# A minibinder for the Nudix hydrolase NudL, step by step

A lone cysteine sits in a loop of the target site, alongside leucine-rich strands and a helical patch. The target is the Nudix hydrolase domain of NudL, an uncharacterized protein from Yersinia pestis, and the binder is a helical minibinder of 85 residues. All structures and binding effects described here were computed, and none was measured.

Target sequence: NRRAAVLIPIICRPEPTLLLTRRADHLRKHAGQVAFPGGKADPDDQSLISTALREAEEEVAIPASVVHVLGKLAPLNSSSGYHVTPIVGLVPANIPFYGNDEEVAGLFEIPLHEALSLSRYHSLDIHREGIN

Starting binder sequence: GLSPAELVEKAGEEAVEEAKKVKKEVKGMEEEEKERKKLLVLIKFIIIIVRQVNKAEEEGNEEELEKVFEKASKGVNKALNILFN

In the starting model, the binder's second helix lay against target Ile10, the Cys12 loop and the helical residues Leu112 and Leu116. Its third helix followed the target strand containing His68 and Leu70. Each step mutated the baseline, meaning the best binder up to that point, and was judged against it. Mutations were carried forward only where stated.

## Step 1: Valine 76 to phenylalanine

Val76, on the binder's third helix, rested against target Leu70. Mutating it to phenylalanine had a strongly positive predicted effect, and this variant became the baseline.

Phe76 kept the Leu70 contact and also reached target Gly71 and Val88. Because glycine has no side chain, it can leave a hollow among bulkier strand residues. The broad ring probably covered nonpolar surface there that valine could not reach.

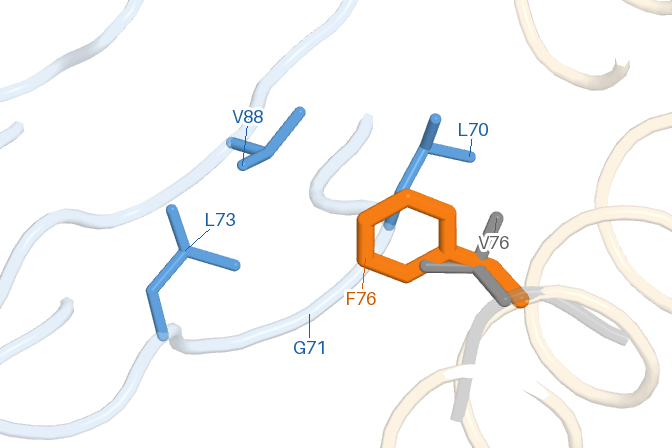
Valine 76 to phenylalanine, with the old side chain in gray, the new one in orange, and target Leu70, Gly71, Leu73 and Val88 in blue. In every panel, a dashed line is a polar contact in that particular model; a bond that most other predictions lack is treated as absent in the text.

## Step 2: Leucine 39 to isoleucine

On the binder's second helix, Leu39 only grazed target Leu116 before it became isoleucine. The predicted effect was negative. Ile39 made no lasting contact with the target. The two side chains are isomers, but isoleucine branches closer to the backbone, which may have cost it some reach and suited the helix less well.

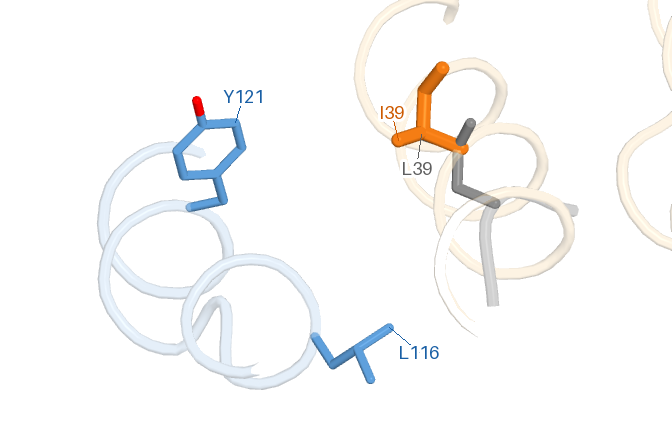
Leucine 39 to isoleucine, with target Leu116 and Tyr121.

## Step 3: Isoleucine 47 to leucine

Binder Ile47, lightly touching target Pro16 and Leu112, was changed to leucine. This had a negative predicted effect.

Leu47 actually sat more firmly against both residues, and binder Ser73 gained a hydrogen bond to the backbone of target Leu70. However, binder Arg36 also came near target Arg120. Repulsion between these positive charges may have outweighed the added packing.

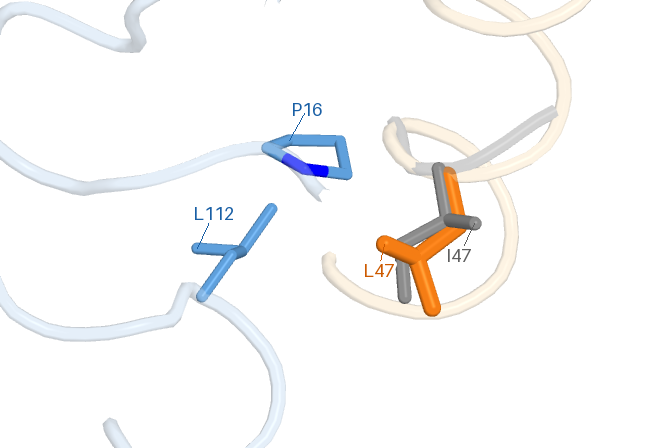
Isoleucine 47 to leucine, with target Pro16 and Leu112.

## Step 4: Positions 32, 39, 43 and 46

This step combined glutamate 32 to lysine, leucine 39 to lysine, isoleucine 43 to serine and isoleucine 46 to serine. Glu32 had skimmed target Ser119, and Leu39 target Leu116. Ile43 had lain against target Leu112 and Leu116, and Ile46 against target Ile10 and Leu112.

The predicted effect was strongly negative, and the binder could not be placed reliably. Small, polar serines probably stripped the second helix of its hydrophobic face, although no individual mutation could be blamed.

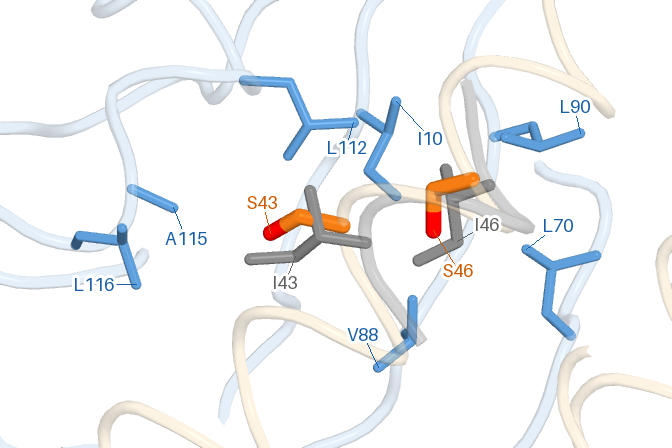
Isoleucines 43 and 46 to serine, with target residues including Ile10, Leu112 and Leu116.

## Step 5: Leucine 40 to arginine

Binder Leu40, which leaned on target Leu116, was replaced by arginine. The predicted effect was positive, and Arg40 joined Phe76 in the baseline.

Arginine leaned on the same residue, so the contacts did not explain the gain. One possibility is that its hydrocarbon stem preserved the packing while its charged tip was more at home in water.

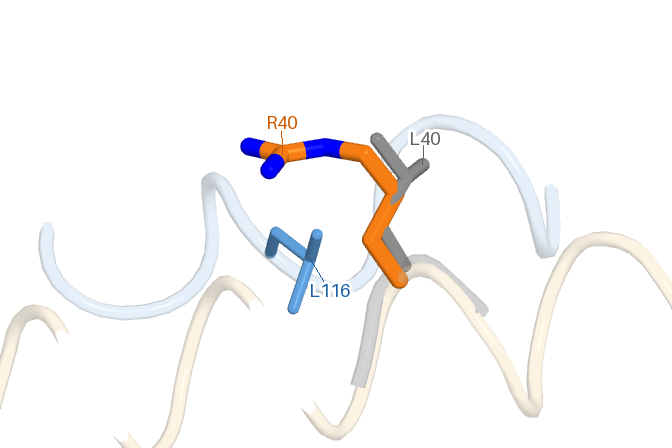
Leucine 40 to arginine, beside target Leu116.

## Step 6: Phenylalanine 69 to leucine

Phe69, on the binder's third helix, contacted the target strand residues His68 and Leu90. With leucine in its place, the predicted effect was negative.

Leu69 stayed against His68 and formed a backbone hydrogen bond with it, but lost Leu90. Binder Ser73 also gained a hydrogen bond to His68. These bonds apparently did not make up for the missing aromatic ring.

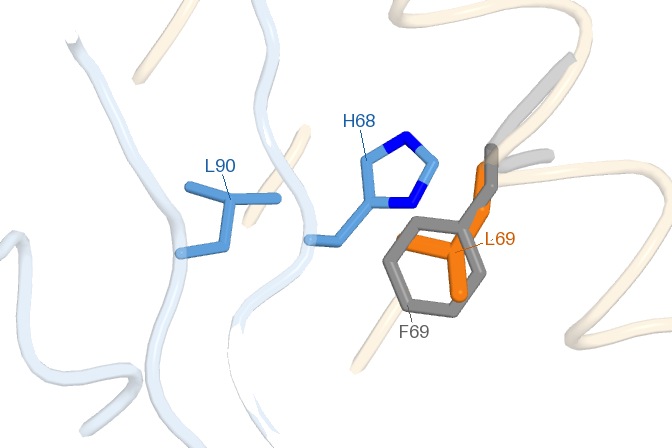
Phenylalanine 69 to leucine, with target His68 and Leu90.

## Step 7: Arginine 36 to histidine

Binder Arg36 lay along target Leu116 in the baseline. Exchanging it for histidine gave a negative predicted effect. His36 kept that packing and added a hydrogen bond to the Leu116 backbone, so the contacts offered no clear cause. A long, flexible, charged side chain may simply have suited this position better.

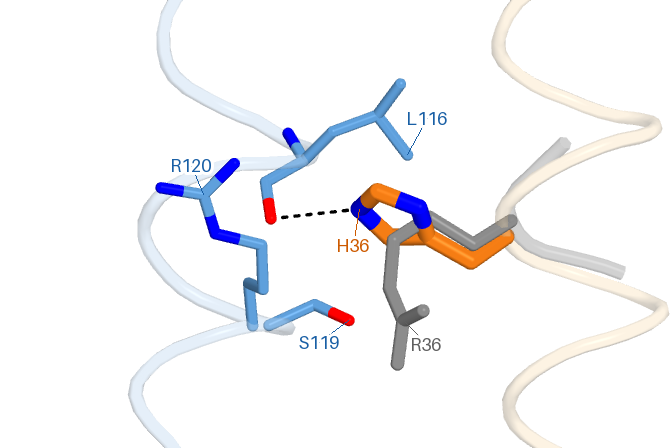
Arginine 36 to histidine, with target Leu116, Ser119 and Arg120.

## Step 8: Phenylalanine 76 to arginine

Binder Phe76, which covered target Leu70, Gly71 and Val88, was mutated to arginine. The predicted effect was strongly negative, with no dependable model of the complex. Placing a charge on this nonpolar patch would probably mean shedding water without gaining an opposite charge as a partner.

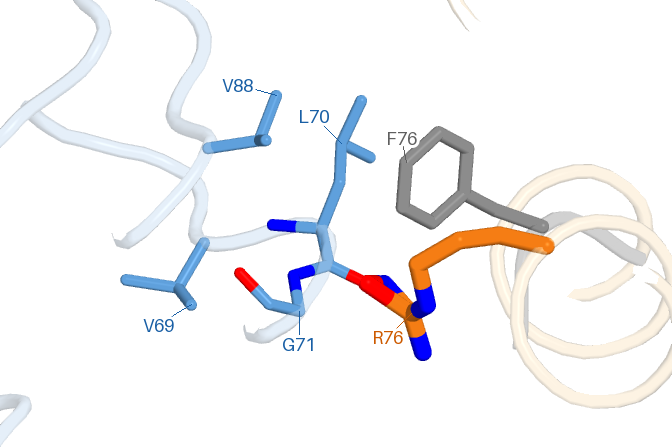
Phenylalanine 76 to arginine, with target Val69, Leu70, Gly71 and Val88.

## Step 9: Arginine 36 to lysine

Lysine replaced binder Arg36, a neighbour of target Leu116. The predicted effect was about neutral, and the baseline kept arginine. Lys36 met Leu116 as well. Both residues carry a positive charge on a long stem, which may be why lysine could stand in where histidine could not.

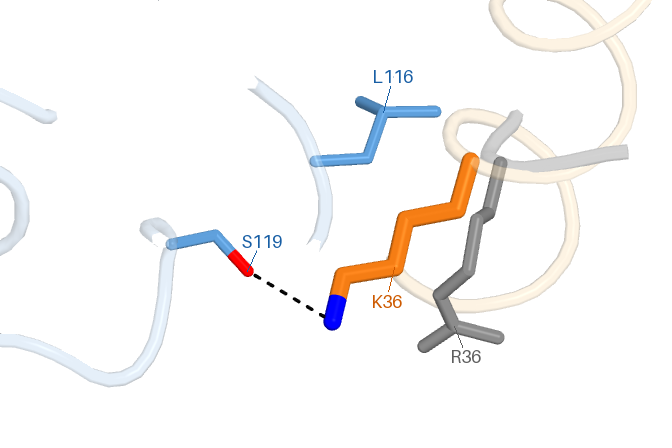
Arginine 36 to lysine, with target Leu116 and Ser119.

## Step 10: Phenylalanine 76 to glutamine

Binder Phe76, seated on target Leu70, Gly71 and Val88, became glutamine. A large negative predicted effect followed.

Gln76 retained only Leu70, and binder Asn77 lost its hydrogen bond to that residue's backbone. Binder Leu80 picked up target Gly71, and binder Phe84 met target Leu73 and Ala74. These additions seemingly could not offset trading a hydrophobic ring for a narrower, polar side chain.

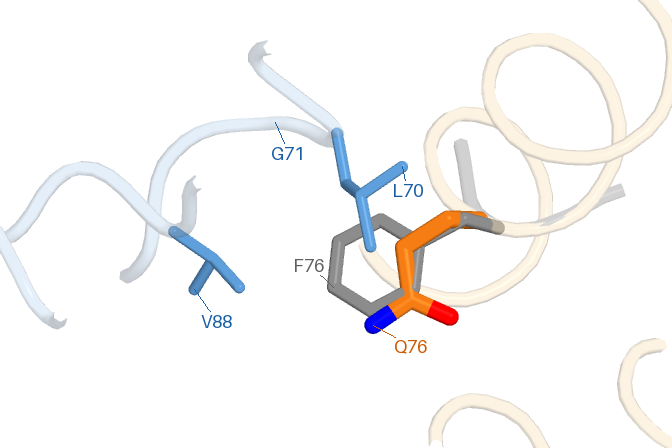
Phenylalanine 76 to glutamine, with target Leu70, Gly71 and Val88.

## Step 11: Phenylalanine 69 to valine

Binder Phe69, spanning target His68 and Leu90, was changed to valine. The predicted effect came out negative. Val69 reached only His68, while binder Ser73 gained a hydrogen bond to the backbone of target Leu70. As with leucine, a smaller aliphatic group seemed a poor substitute for a flat ring beside the histidine.

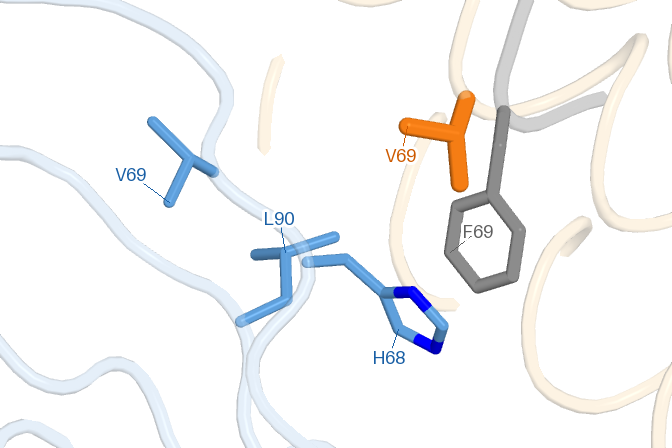
Phenylalanine 69 to valine, with target His68, Val69 and Leu90.

## Step 12: Positions 46, 53, 69 and 72

The mutations were isoleucine 46 to threonine, valine 53 to lysine, phenylalanine 69 to serine and alanine 72 to leucine. Ile46 had pressed on target Ile10 and Leu112, and Phe69 on target His68 and Leu90. Val53 and Ala72 had brushed target Leu90 and Leu70, respectively. Together, their predicted effect was strongly negative.

Thr46 and Lys53 kept the old contacts, Ser69 hardly reached His68, and Leu72 settled against it. Binder Val50 and Leu80 gained target Leu90 and Gly71, respectively, and binder Arg51 formed a salt bridge with target Glu15. Yet the unmutated Phe76 lost target Gly71 and Val88. Poorer packing at binder positions 69 and 76 was a plausible cause, though the mutations' roles could not be separated.

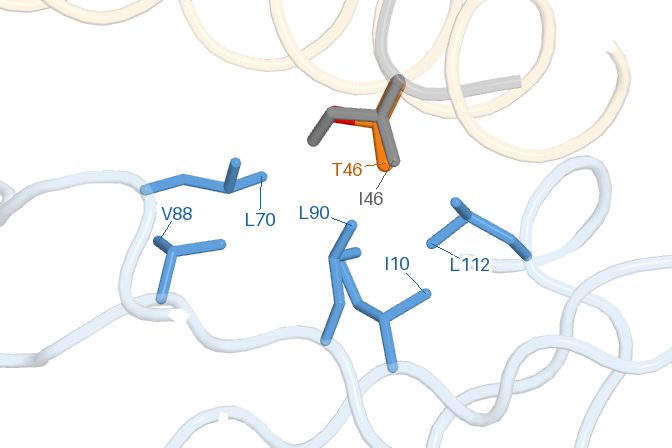
Isoleucine 46 to threonine, with target Ile10, Leu70, Val88, Leu90 and Leu112.

## Step 13: Positions 46, 54, 69 and 76

Isoleucine 46 to glutamate came with asparagine 54 to methionine, phenylalanine 69 to histidine and phenylalanine 76 to valine. Asn54 had hydrogen-bonded to the backbone of target Cys12 and Arg13. Ile46 had touched target Ile10 and Leu112, Phe69 target His68 and Leu90, and Phe76 target Leu70, Gly71 and Val88.

The predicted effect was heavily negative, and the binder's position became uncertain. The set put a charge on a hydrophobic face, removed a hydrogen-bonding amide and replaced both phenyl rings, any of which could have contributed.

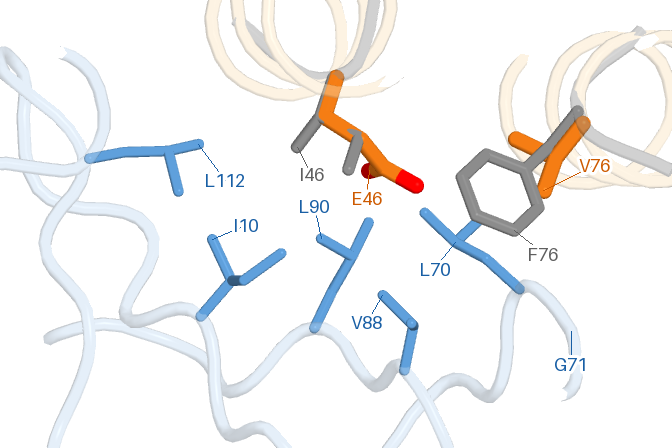
Isoleucine 46 to glutamate and phenylalanine 76 to valine, overlaid on the earlier pose, with target residues including Ile10, Leu70, Val88 and Leu112.

## Step 14: Phenylalanine 76 to valine

Binder Phe76, lying across target Leu70, Gly71 and Val88, was returned to the starting valine. On its own, this mutation had a strongly negative predicted effect. Val76 touched just Leu70, mirroring step 1. Hydrophobic character was apparently not enough without the size to span the patch.

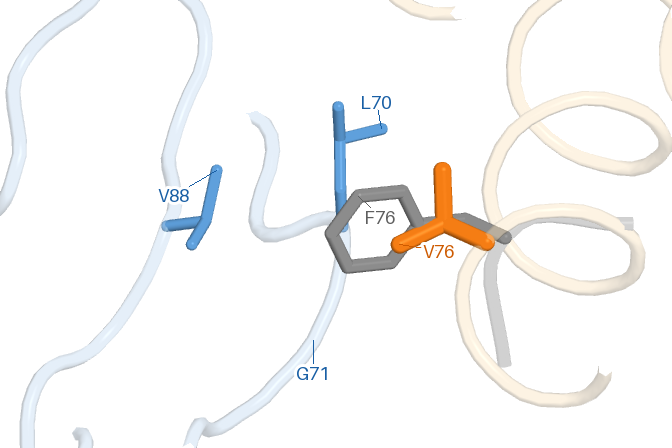
Phenylalanine 76 to valine, with target Leu70, Gly71 and Val88.

## Step 15: Phenylalanine 76 to asparagine

Asparagine took the place of binder Phe76 over target Leu70, Gly71 and Val88. The predicted effect was negative by a wide margin.

Asn76 contacted only Leu70 and hydrogen-bonded to its backbone, while binder Asn77 lost its own bond there. Binder Leu80 gained target Gly71, and binder Phe84 gained target Ala74. The likely result was an exchange of hydrogen bonds that did nothing to replace the ring's coverage.

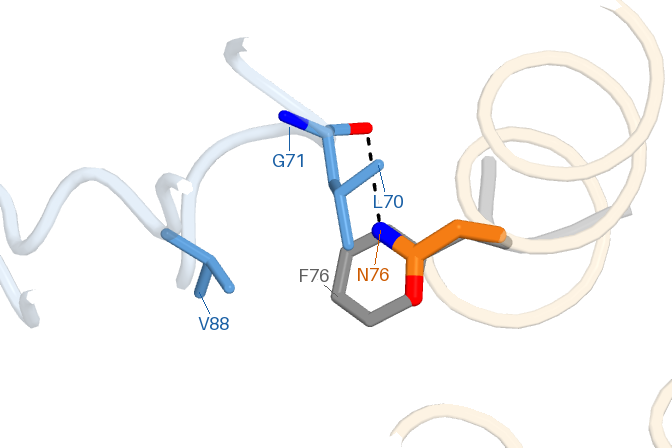
Phenylalanine 76 to asparagine, with target Leu70, Gly71 and Val88.

## Step 16: Positions 39, 43, 50 and 72

This variant carried leucine 39 to glutamine, isoleucine 43 to tyrosine, valine 50 to glycine and alanine 72 to tryptophan. In the baseline, Leu39 met target Leu116, Ile43 met target Leu112 and Leu116, Val50 met target Cys12 and Pro16, and Ala72 just reached target Leu70.

The combination had a large negative predicted effect and yielded no trustworthy binding arrangement. The big rings may have crowded the interface, and glycine may have removed packing and loosened the helix, but this step isolated neither cause.

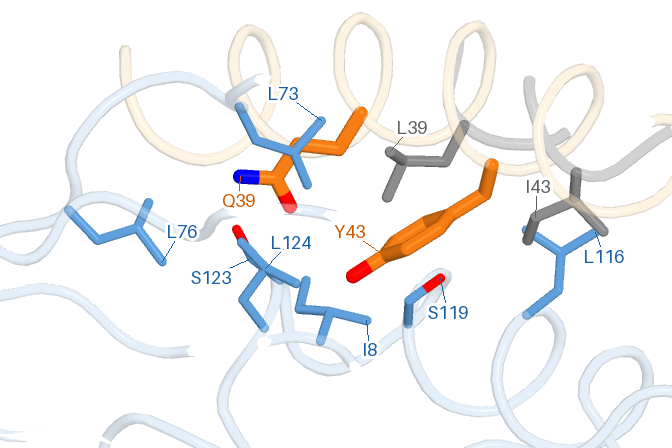
Isoleucine 43 to tyrosine and leucine 39 to glutamine, with target residues including Leu73, Leu116 and Ser119.

## Step 17: Positions 49, 50, 72 and 76

Isoleucine 49 to methionine was combined with valine 50 to phenylalanine, alanine 72 to asparagine and phenylalanine 76 to leucine. Ile49 had faintly touched target Leu70 and Leu90, and Ala72 target Leu70. Val50 had sat on target Cys12 and Pro16, and Phe76 on target Leu70, Gly71 and Val88.

The predicted effect was strongly negative, leaving the complex too uncertain to interpret. Extra bulk against the cysteine loop and reduced coverage of the strands were both possible reasons.

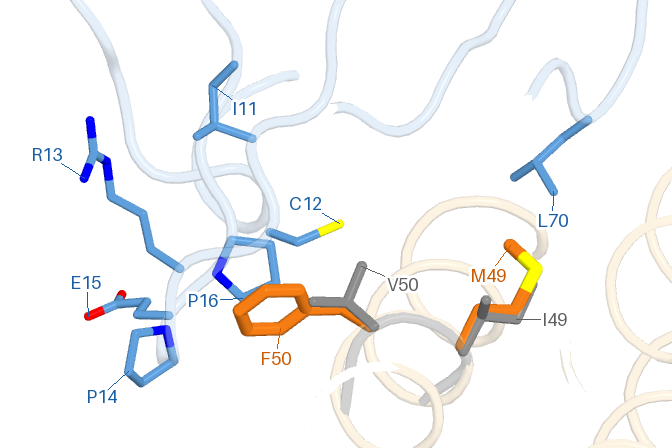
Valine 50 to phenylalanine and isoleucine 49 to methionine, overlaid on the earlier pose, with target residues including Cys12, Pro16 and Leu70.

## Step 18: Positions 65, 69, 73 and 80

This step combined leucine 65 to isoleucine, phenylalanine 69 to tyrosine, serine 73 to glutamine and leucine 80 to glutamate. Leu65 had no stable target contact, and Ser73 had grazed target Val69 and Leu70. Phe69 had rested on target His68 and Leu90, and Leu80 on target Leu73. The predicted effect was positive, and all four mutations entered the baseline.

Gln73 hydrogen-bonded to the backbone of target Val69 and lay against Leu70. Tyr69 kept an aromatic ring on His68, though it lost Leu90. Ile65 still lacked a steady partner, and Glu80 only skimmed target Lys72, Leu73 and Ala74. Glutamine's longer reach may have helped, but the gain belonged to the set as a whole.

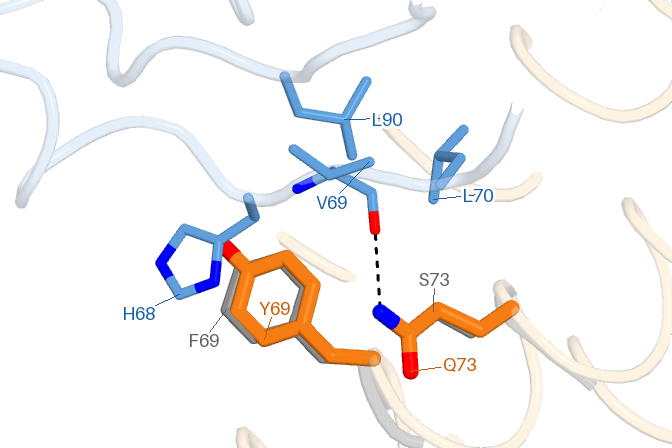
Phenylalanine 69 to tyrosine and serine 73 to glutamine, with target His68, Val69, Leu70 and Leu90.

## Step 19: Phenylalanine 76 to leucine

Binder Phe76, still covering target Leu70, Gly71 and Val88, was mutated to leucine. The predicted effect was sharply negative, so phenylalanine stayed.

Leu76 held only Leu70, and binder Asn77 lost its hydrogen bond to that residue's backbone. Binder Ile49 and Val50 gained packing against target Leu70 and Leu90, respectively. Even a sizeable aliphatic side chain seemed unable to match the ring's length and flat shape.

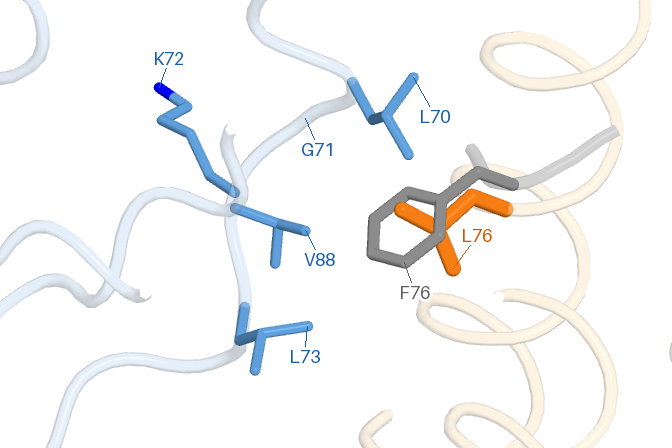
Phenylalanine 76 to leucine, with target Leu70, Gly71, Lys72, Leu73 and Val88.

## The final design

The best design was the baseline set in step 18. It carried Arg40, Ile65, Tyr69, Gln73, Phe76 and Glu80 in place of the starting residues. Its predicted binding ranked far above the start, and its interface was modelled with confidence.

Final binder sequence: GLSPAELVEKAGEEAVEEAKKVKKEVKGMEEEEKERKKLRVLIKFIIIIVRQVNKAEEEGNEEEIEKVYEKAQKGFNKAENILFN

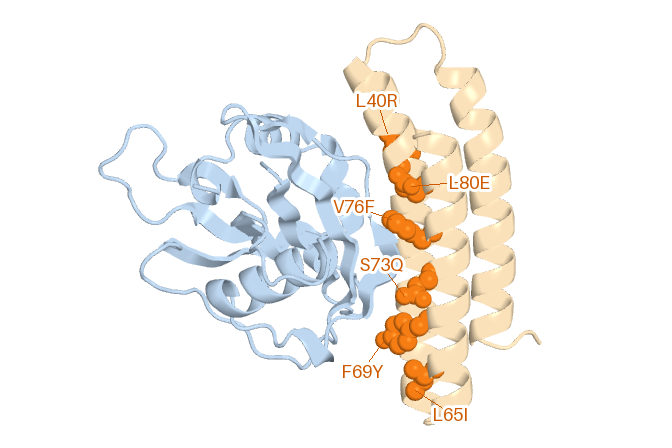
The whole final complex, with the target in pale blue, the binder in pale orange and side chains that differ from the start as orange spheres.

## What this target wants from a binder

Above all, the predictions favored phenylalanine at binder position 76, covering target Leu70, Gly71 and Val88. Every smaller, polar or charged alternative tried there fared far worse. They also favored an aromatic ring at binder position 69 against target His68, where phenylalanine beat leucine and valine, and tyrosine was part of a favorable set. In the final model, the amides of binder Gln73, Asn77 and Asn54 bonded to the backbones of target Val69, Leu70 and Cys12, respectively.

On the second helix, the favored designs kept an aliphatic face. Binder Leu39, Ile43, Ile46 and Ile47 covered the region of target Ile10, Leu112 and Leu116, while binder Val50 met the cysteine loop. Positions 43, 46, 50 and 54 were changed only in groups, so their individual needs remained less certain. Beside target Leu116, the predictions favored long, positively charged side chains: arginine or lysine at binder position 36, and arginine at 40.

The predictions argued against giving up either aromatic ring, and against combinations that put polar groups, glycine or bulky rings on the aliphatic face. Extra hydrogen bonds or a salt bridge did not rescue variants that had lost the packing of Phe76.